# Recognizing a helical surface on a DUF1772 protein

A site that places nonpolar side chains beside charged ones poses a double problem: a binder must cover the greasy surface while offering partners to the polar groups it takes out of water. The target here, a DUF1772 domain-containing protein from Xylariales, presented such a site to a 67-residue minibinder.

Target sequence: MANPSPPPSLRVLQATSIALQTTAAGLSASLSVFLIPRLMESPPSLLAQQFTHAISSAHRLLPLPLVLPGFLHAYLAYQIPRKARVYVLAAFLTFTTLPWTKVAMIPLNREMARRSVLYKQAGVEVDIEAKEDAENAHVLADKWASRNLYRPVIALISGCLGLYAALS

Starting binder sequence: MILLKIFLSFFEVFFEEHEKFFKKFVKESKKRAKRGGKKGKRLYRYYVNRLKLYRKLLKIVIKLRKL

Here is the predicted structure of the unmutated complex.
């Protein structure tokens, strides 16, 4: 017989963490693959508005499945010392999404939000300078979609580490 | 292997969509770059560089997925 199974309460936490990370990977990935490209079909004013609304909604939903598994993996590392190295790595990787979001993505969110207000107020007559800024909105969206890819990749890697630890 | 192929397919979709958009953006921005302005020429160059990048990455992902 290999290793004895952890108590049921720990097995539930293992499963919960894996399910949350798979969900986070899928949800965050869909923003880059499906959402942003569809927004980029829009003119800059509509792009900025819809981007800001969509990201605000995602900001309400995504932190839980992105971050909670990090705490679950850390707890599992403490409770299951034999697997601690795998769970610590998984927790560490999961937590790296926080500084990545703050440094690489939030400035883009703020600039796009600023543009959504600016474009609403500008209205009818747009000079060359505003038109060049409007095309820069698509640059901001492209950068966001590219930088966001870090989050689903990390969630998937960390989830696979958790799965390995649970099955081994 | 199956999980890796799924992830590579994900990246293939991402690179293909962005290649398509930047092909369109290069065409549209070329006219503005001709009218002048440092911003217009810089933006055109950015779109060209992104188009080249996405085409290269798409070719790489397609090769890797076939392995």
């Amino acid at each position: 017989m290999a290793n004895p199974s952890p108590p049921p309460s720990l097995r539930v936490l293992q499963a919960t963490s894996i399910a949350l990370q798979t969900t986070a990977a899928g949800l965050s990935a869909s923003l880059s693959v499906f959402l942003i490209p569809r927004l980029m079909e829009s003119p800059p004013s509509l792009l900025a508005q819809q981007f800001t609304h969509a990201i605000s909604s995602a900001h309400r939903l995504l932190p839980l499945p992105l971050v909670l598994p990090g705490f679950l993996h850390a707890y599992l590392a403490y409770q299951i010392p034999r697997k601690a190295r795998v769970y610590v790595l998984a927790a560490f990787l999961t937590f790296t999404t926080l500084p990545w979001t703050k440094v690489a993505m939030i400035p883009l969110n703020r600039e796009m939000a600023r543009r959504s207000v600016l474009y609403k107020q500008a209205g009818v007559e747009v000079d060359i300078e505003a038109k060049e800024d409007a095309e820069n909105a698509h640059v901001l969206a492209d950068k966001w979609a590219s930088r966001n890819l870090y989050r689903p990749v990390i969630a998937l890697i960390s989830g696979c580490l958790g799965l390995y630890a649970a099955l081994s | 292997m199956i999980l890796l192929k799924i992830f590579l397919s994900f990246f293939e979709v991402f690179f293909e969509e962005h290649e398509k958009f930047f092909k369109k953006f290069v065409k549209e921005s070329k006219k503005r770059a001709k009218r002048g302005g440092k911003k217009g020429k810089r933006l055109y160059r950015y779109y060209v560089n992104r188009l080249k990048l996405y085409r290269k990455l798409l070719k790489i992902v397609i090769k890797l997925r076939k392995l």

Every structure, and every verdict on whether an edit strengthened, weakened or maintained binding, was computed rather than measured.

The binder's first helix laid a row of phenylalanines across the target, from Leu156 and Val153 past Val33 to Met40. Its second helix directed Tyr46, Arg50 and Tyr54 toward target Asp142. Each candidate was made from, and compared with, the working design, meaning the best binder so far. Its edits were carried forward only if it ranked better.

## The aromatic row and its polar neighbour

The first candidate, p.Phe21Tyr/p.Arg50Thr, ranked worse. Binder Phe21 had rested against target Pro37, Met40 and Glu41, while Arg50 had formed a salt bridge with target Asp142 and a hydrogen bond with Ser146. Threonine is too short and lacks the charge to imitate arginine, but no reliable pose emerged, and the effects of the edits could not be separated.

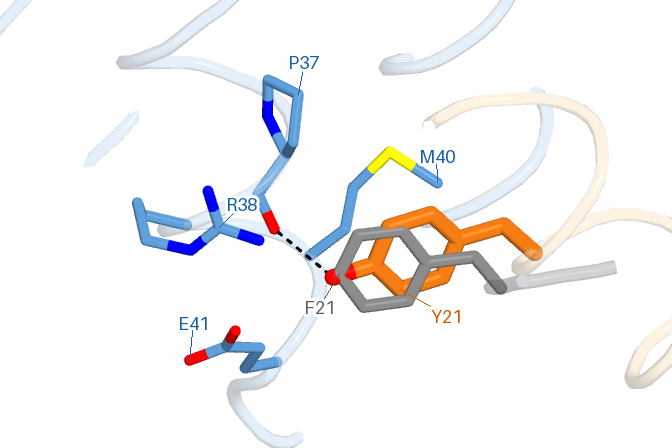
The p.Phe21Tyr edit, with the old side chain gray, the new one orange, and target Pro37, Arg38, Met40 and Glu41 blue. Throughout, dashed lines are the polar contacts of just the one model drawn; the text follows the consensus of the predictions, so the two can differ.

With p.Met1Ser, predicted affinity was essentially unchanged. Neither side chain engaged the target steadily from the binder's N-terminus. Elsewhere, binder Leu43 lost its contact with target Glu135 at no evident cost.

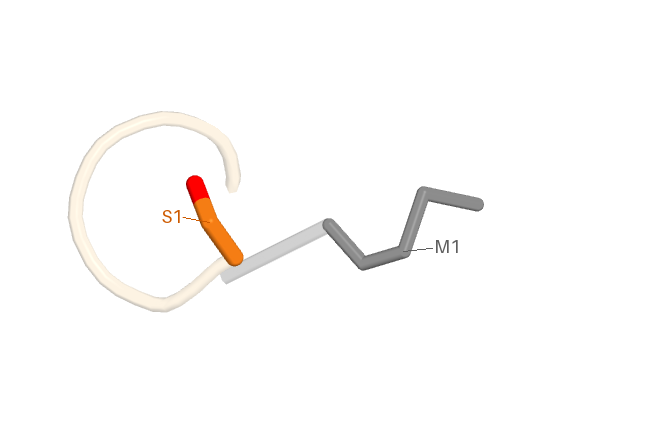
The p.Met1Ser edit, with no target residue near enough to draw.

The p.Leu3Phe candidate ranked about level. Near the start of the first helix, leucine had only grazed target Cys160, and the larger ring found no lasting partner. A new contact between binder Tyr54 and target Asp142 brought no clear advantage.

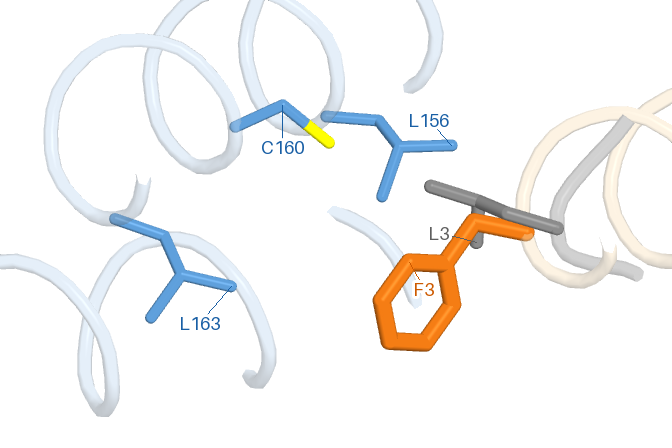
The p.Leu3Phe edit near target Leu156, Cys160 and Leu163.

After p.Phe7Gln, predicted affinity decreased. The binder's ring had covered target Val153 and Leu156, and the glutamine variant could not be placed with confidence. An amide is costly to remove from water, and these hydrocarbon side chains presumably offered little in return.

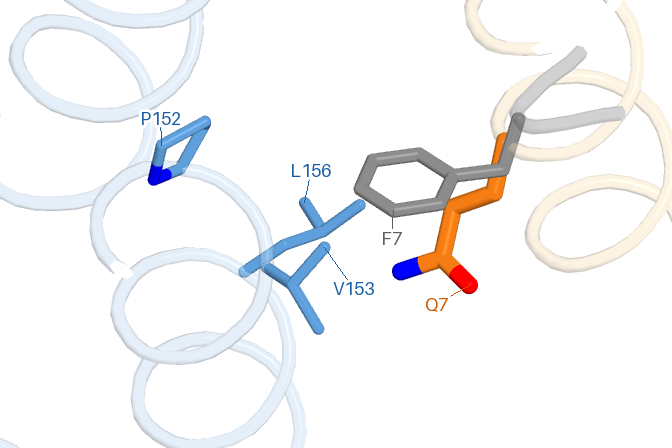
The p.Phe7Gln edit beside target Pro152, Val153 and Leu156.

The pair p.Phe14Ile/p.Phe21Trp ranked worse. Binder Phe14 had spanned target Ser32, Val33, Ala145 and Leu149 at the centre of the site. Isoleucine may have underfilled that space, or tryptophan may have crowded target Pro37 and Met40; the pose was too uncertain to decide.

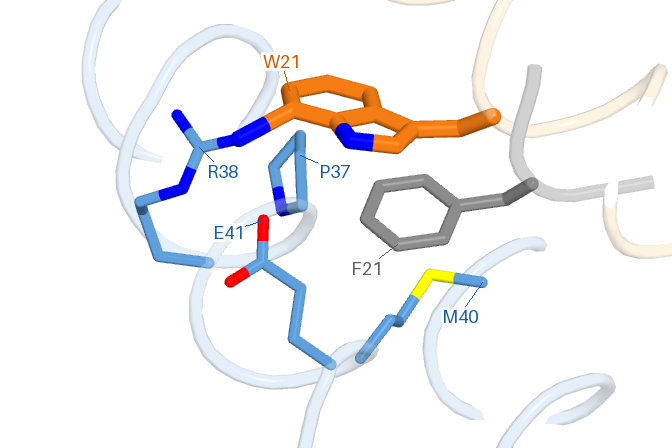
The p.Phe21Trp edit with target Pro37, Arg38, Met40 and Glu41.

On its own, p.Arg50Leu decreased predicted affinity. Leucine on the second helix could supply neither the salt bridge to target Asp142 nor the hydrogen bond to Ser146. Although no dependable pose was obtained, the result suggested that this patch needed a polar partner.

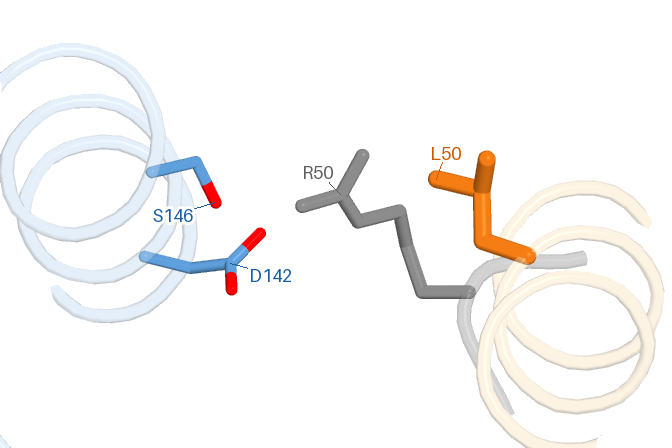
The p.Arg50Leu variant laid onto the earlier design's pose, beside target Asp142 and Ser146.

## The first helix across the centre of the site

The p.Phe22Met candidate ranked far better and became the working design. Methionine lay against target Asp142, as phenylalanine had, but the surroundings changed. Binder Tyr46 gained packing with target Lys143, Tyr54 with target Asp142, and Tyr47 formed a hydrogen bond to target Asn136. Meanwhile, target Glu135 lost its salt bridge with binder Arg32 and its contact with Leu43. Replacing a rigid ring with a flexible chain may have let the second helix settle more favorably.

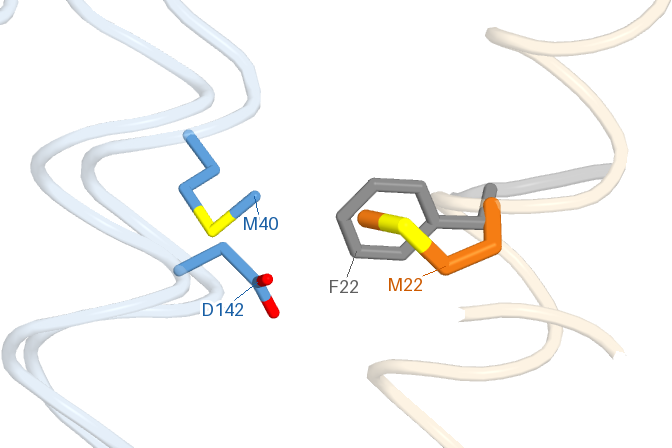
The p.Phe22Met edit beside target Met40 and Asp142.

With p.Phe11Tyr/p.Phe14Leu, predicted affinity decreased sharply. Binder Phe11 had covered target Leu149 and Val153, next to the central ring of Phe14, and the candidate yielded no trustworthy pose. A hydroxyl in nonpolar surroundings and a smaller side chain at the centre were both plausible penalties.

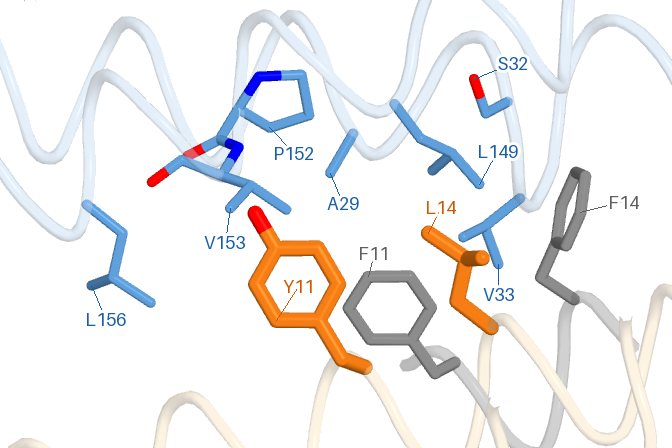
The p.Phe11Tyr/p.Phe14Leu edits among target Ala29, Ser32, Val33, Leu149 and Val153.

The combination p.His18Met/p.Leu67Gln ranked better, and both edits were kept. Binder His18 had hydrogen-bonded to target Asp142, whereas methionine nestled against both Asp142 and Met40. Binder Phe15 also reached target Leu149 and Arg32 regained its salt bridge, although Tyr47 lost its bond to target Asn136. Binder position 67 had no stable contact before or after, making position 18 the likelier, though unproven, source of the gain.

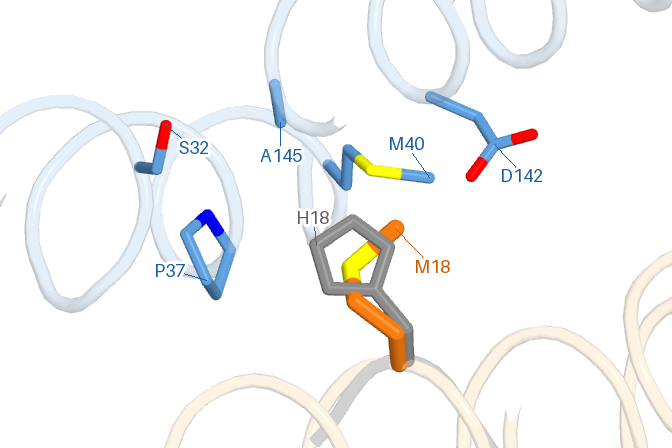
The p.His18Met edit with target Ser32, Pro37, Met40, Asp142 and Ala145.

The p.Phe7Trp/p.Phe14Val candidate ranked far worse. Tryptophan kept the contacts that Phe7 then made with target Ala25 and Leu156, and added Gly26 and Ala29. Valine retained target Ser32 and Val33 but fell short of Ala145 and Leu149, and binder Met18 parted from target Asp142. Wider coverage at one end apparently could not offset a gap at the centre, though tryptophan may have carried its own cost.

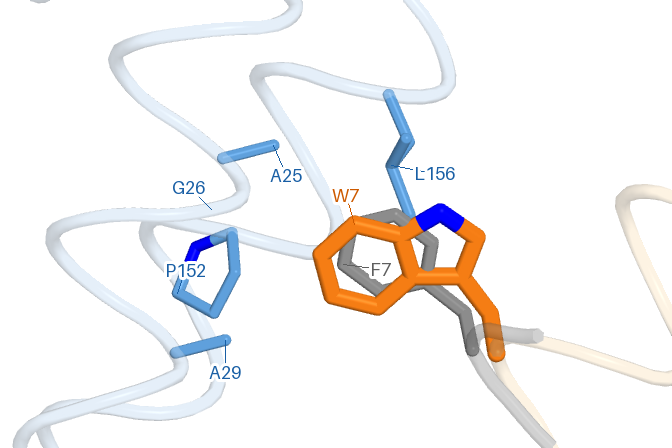
The p.Phe7Trp edit against target Ala25, Gly26, Ala29, Pro152 and Leu156.

For p.Phe10Ala/p.Phe14Tyr, predicted affinity increased, and the pair entered the working design. Tyr14 preserved the central ring's packing and added a hydrogen bond to the backbone of target Ser146. Binder Phe10 had by then only brushed target Ala29 and Val33; alanine sat against Val33, and binder Phe7 gained contact with target Ala29. The satisfied hydroxyl, the removal of poorly used bulk, or both could have helped.

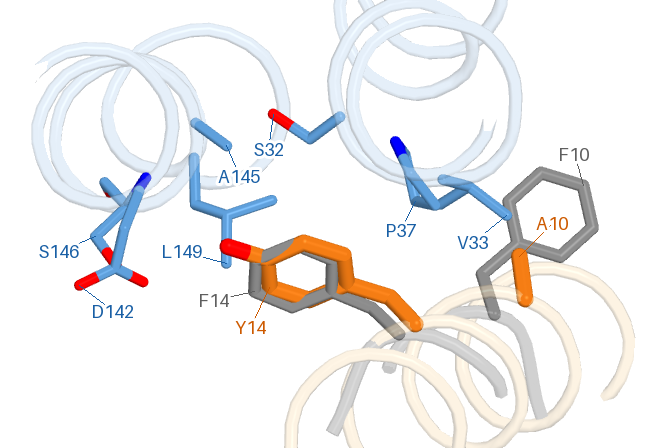
The p.Phe10Ala/p.Phe14Tyr edits with target Ser32, Val33, Ala145, Ser146 and Leu149.

The edits p.Phe7Met/p.Tyr14Met brought a large decrease in predicted affinity. The binder shifted, with Met7 leaving target Ala25, Gly26 and Ala29 to lie on Leu156, Ile157 and Cys160. Met14 touched target Ala29, Val33 and Pro152, without tyrosine's backbone bond or its reach to Ala145 and Leu149. The rings had probably held the helix in register in a way that flexible nonpolar chains could not.

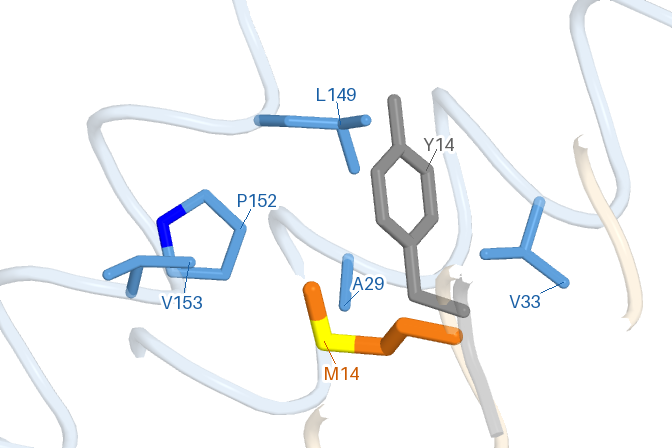
The p.Tyr14Met edit near target Ala29, Val33, Leu149 and Pro152, with the old binder laid onto the new pose.

## Around the target's Asp142

The p.Leu3Ile/p.Met18Gln candidate ranked about the same and was not retained. Isoleucine loosened the contact with target Thr22, while glutamine exchanged methionine's packing for a hydrogen bond to target Asp142. Binder Leu4 gained target Cys160, and binder Tyr54 lost its bond to target Ser146. Position 18 thus seemed able to work through either packing or hydrogen bonding.

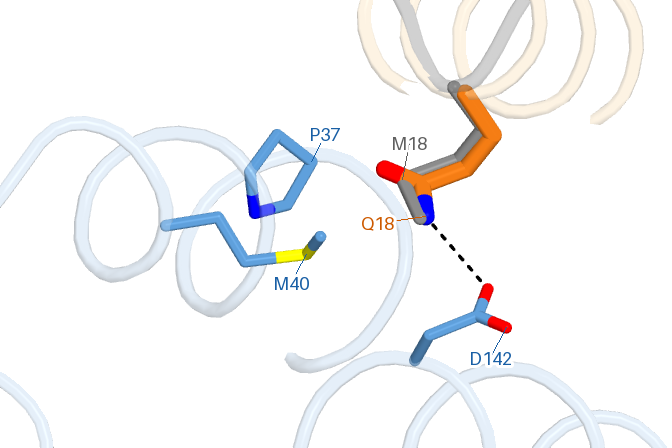
The p.Met18Gln edit beside target Pro37, Met40 and Asp142.

Under p.Arg50Ser, predicted affinity decreased. Serine still hydrogen-bonded to target Asp142, but the salt bridge and the bond to Ser146 were gone. Taken with the leucine result, this implied that polarity alone was insufficient, and that arginine's charge and reach mattered.

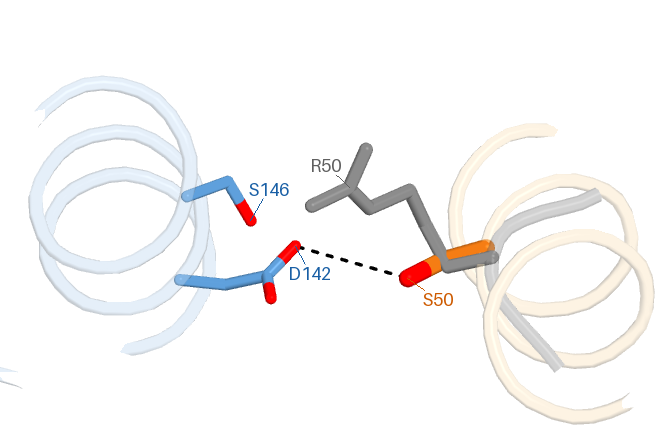
The p.Arg50Ser edit facing target Asp142 and Ser146.

Together, p.Phe25Ile/p.Tyr47Asp ranked far worse. Binder Phe25 had covered target Met40 and His138, and Tyr47 had leaned on target Val139; neither replacement held a steady contact. Binder Tyr14 also lost its backbone hydrogen bond. Lost aromatic surface was a likely cause, perhaps compounded by bringing aspartate toward an acidic stretch of the target.

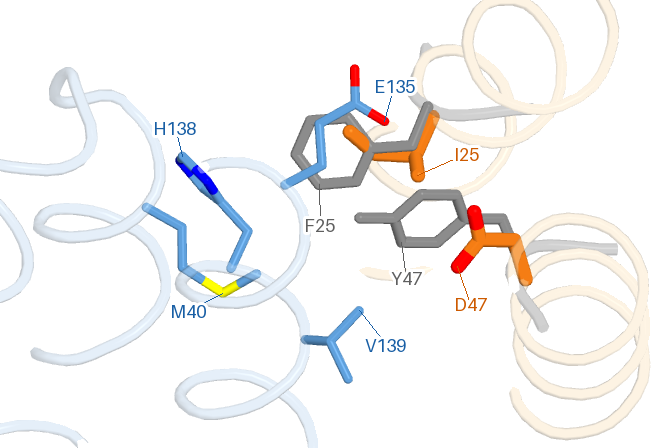
The p.Phe25Ile/p.Tyr47Asp edits near target Met40, Glu135, His138 and Val139.

## The charged border

With p.Glu17Met/p.Arg50Gln, predicted affinity decreased steeply. Binder Glu17 had touched target Pro37 and paired with Arg38, while binder Arg50 had paired with target Asp142. Neither neutral replacement stayed in contact, and the pose moved, drawing binder Phe7 off target Gly26 and Ala29. The salt bridges may have helped orient the whole binder, although Glu17 was never edited alone.

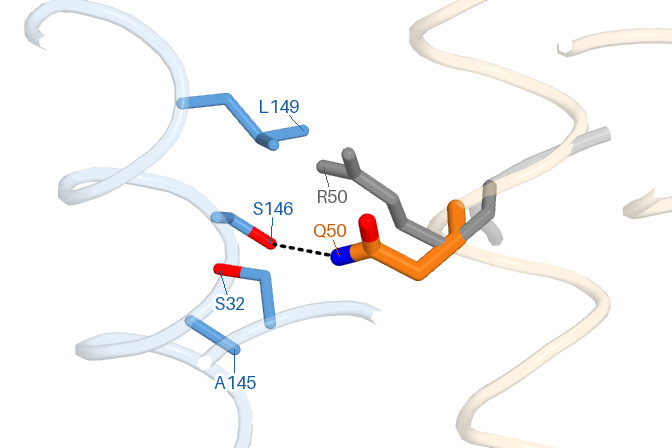
The p.Arg50Gln edit with target Ser32, Ala145, Ser146 and Leu149, the old binder laid onto the new pose.

The edit p.Phe21Ile left predicted affinity much as it was. Isoleucine kept target Pro37 and Met40 while giving up Glu41. Binder Met18 picked up target Pro37, and some other packing lapsed, including that of binder Phe25 on target Met40. A branched nonpolar chain evidently sufficed here, but offered no gain to carry forward.

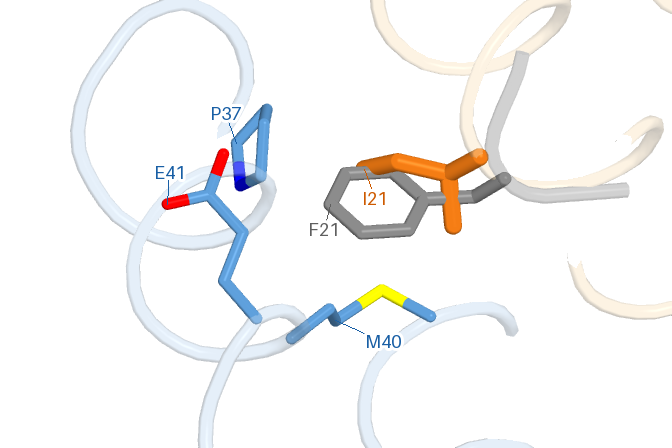
The p.Phe21Ile edit against target Pro37, Met40 and Glu41.

The p.Arg32Asn candidate ranked on a par with the working design. The salt bridge to target Glu135 disappeared, and asparagine made no lasting contact in its place. That bridge had come and gone in earlier candidates, consistent with a peripheral ion pair for which water competes well.

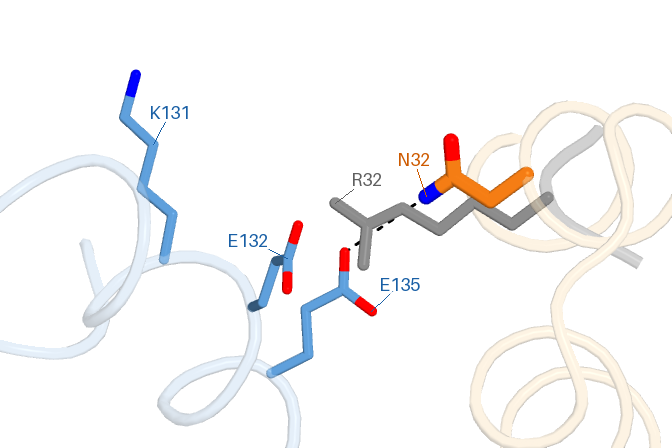
The p.Arg32Asn edit near target Lys131, Glu132 and Glu135.

## The assembled interface

The best design carried p.Phe10Ala/p.Phe14Tyr/p.His18Met/p.Phe22Met/p.Leu67Gln. It ranked far better than the start, and its interface was predicted with confidence.

Final binder sequence: MILLKIFLSAFEVYFEEMEKFMKKFVKESKKRAKRGGKKGKRLYRYYVNRLKLYRKLLKIVIKLRKQ

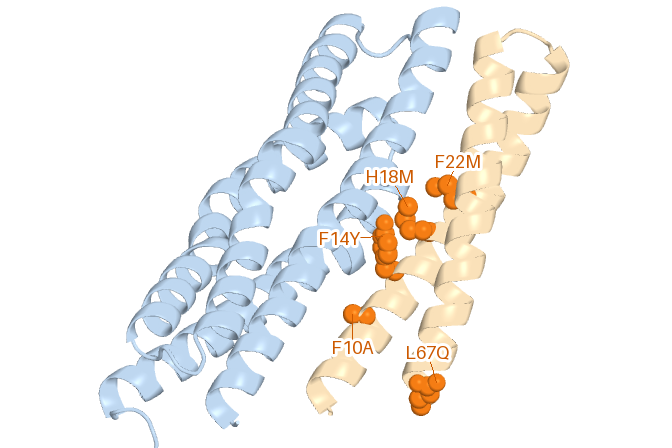
The final complex, with the target pale blue, the binder pale orange, and side chains differing from the start as orange spheres.

The predictions favored an aromatic framework on the binder's first helix: Phe7 and Phe11 on the nonpolar patch, Tyr14 spanning the centre and bonding to the target backbone, and Phe25 over target Met40 and His138. Between these rings they favored flexible methionine at position 22, the only gain traced to a single edit. Ala10 and Met18 arrived in successful pairs, though glutamine also appeared acceptable at 18. On the polar side they favored Arg50 against target Asp142 and Ser146, flanked by the second helix's tyrosines, and probably Glu17 opposite target Arg38.

They disfavored glutamine at binder position 7, every neutral replacement tried for Arg50, and the joint loss of the rings at 25 and 47. Every candidate without a ring at 14 also ranked worse, although each carried a second edit. Positions 1, 3, 21 and 32 each tolerated at least one substitution, leaving some freedom around a core that called for fitted rings and complementary charge.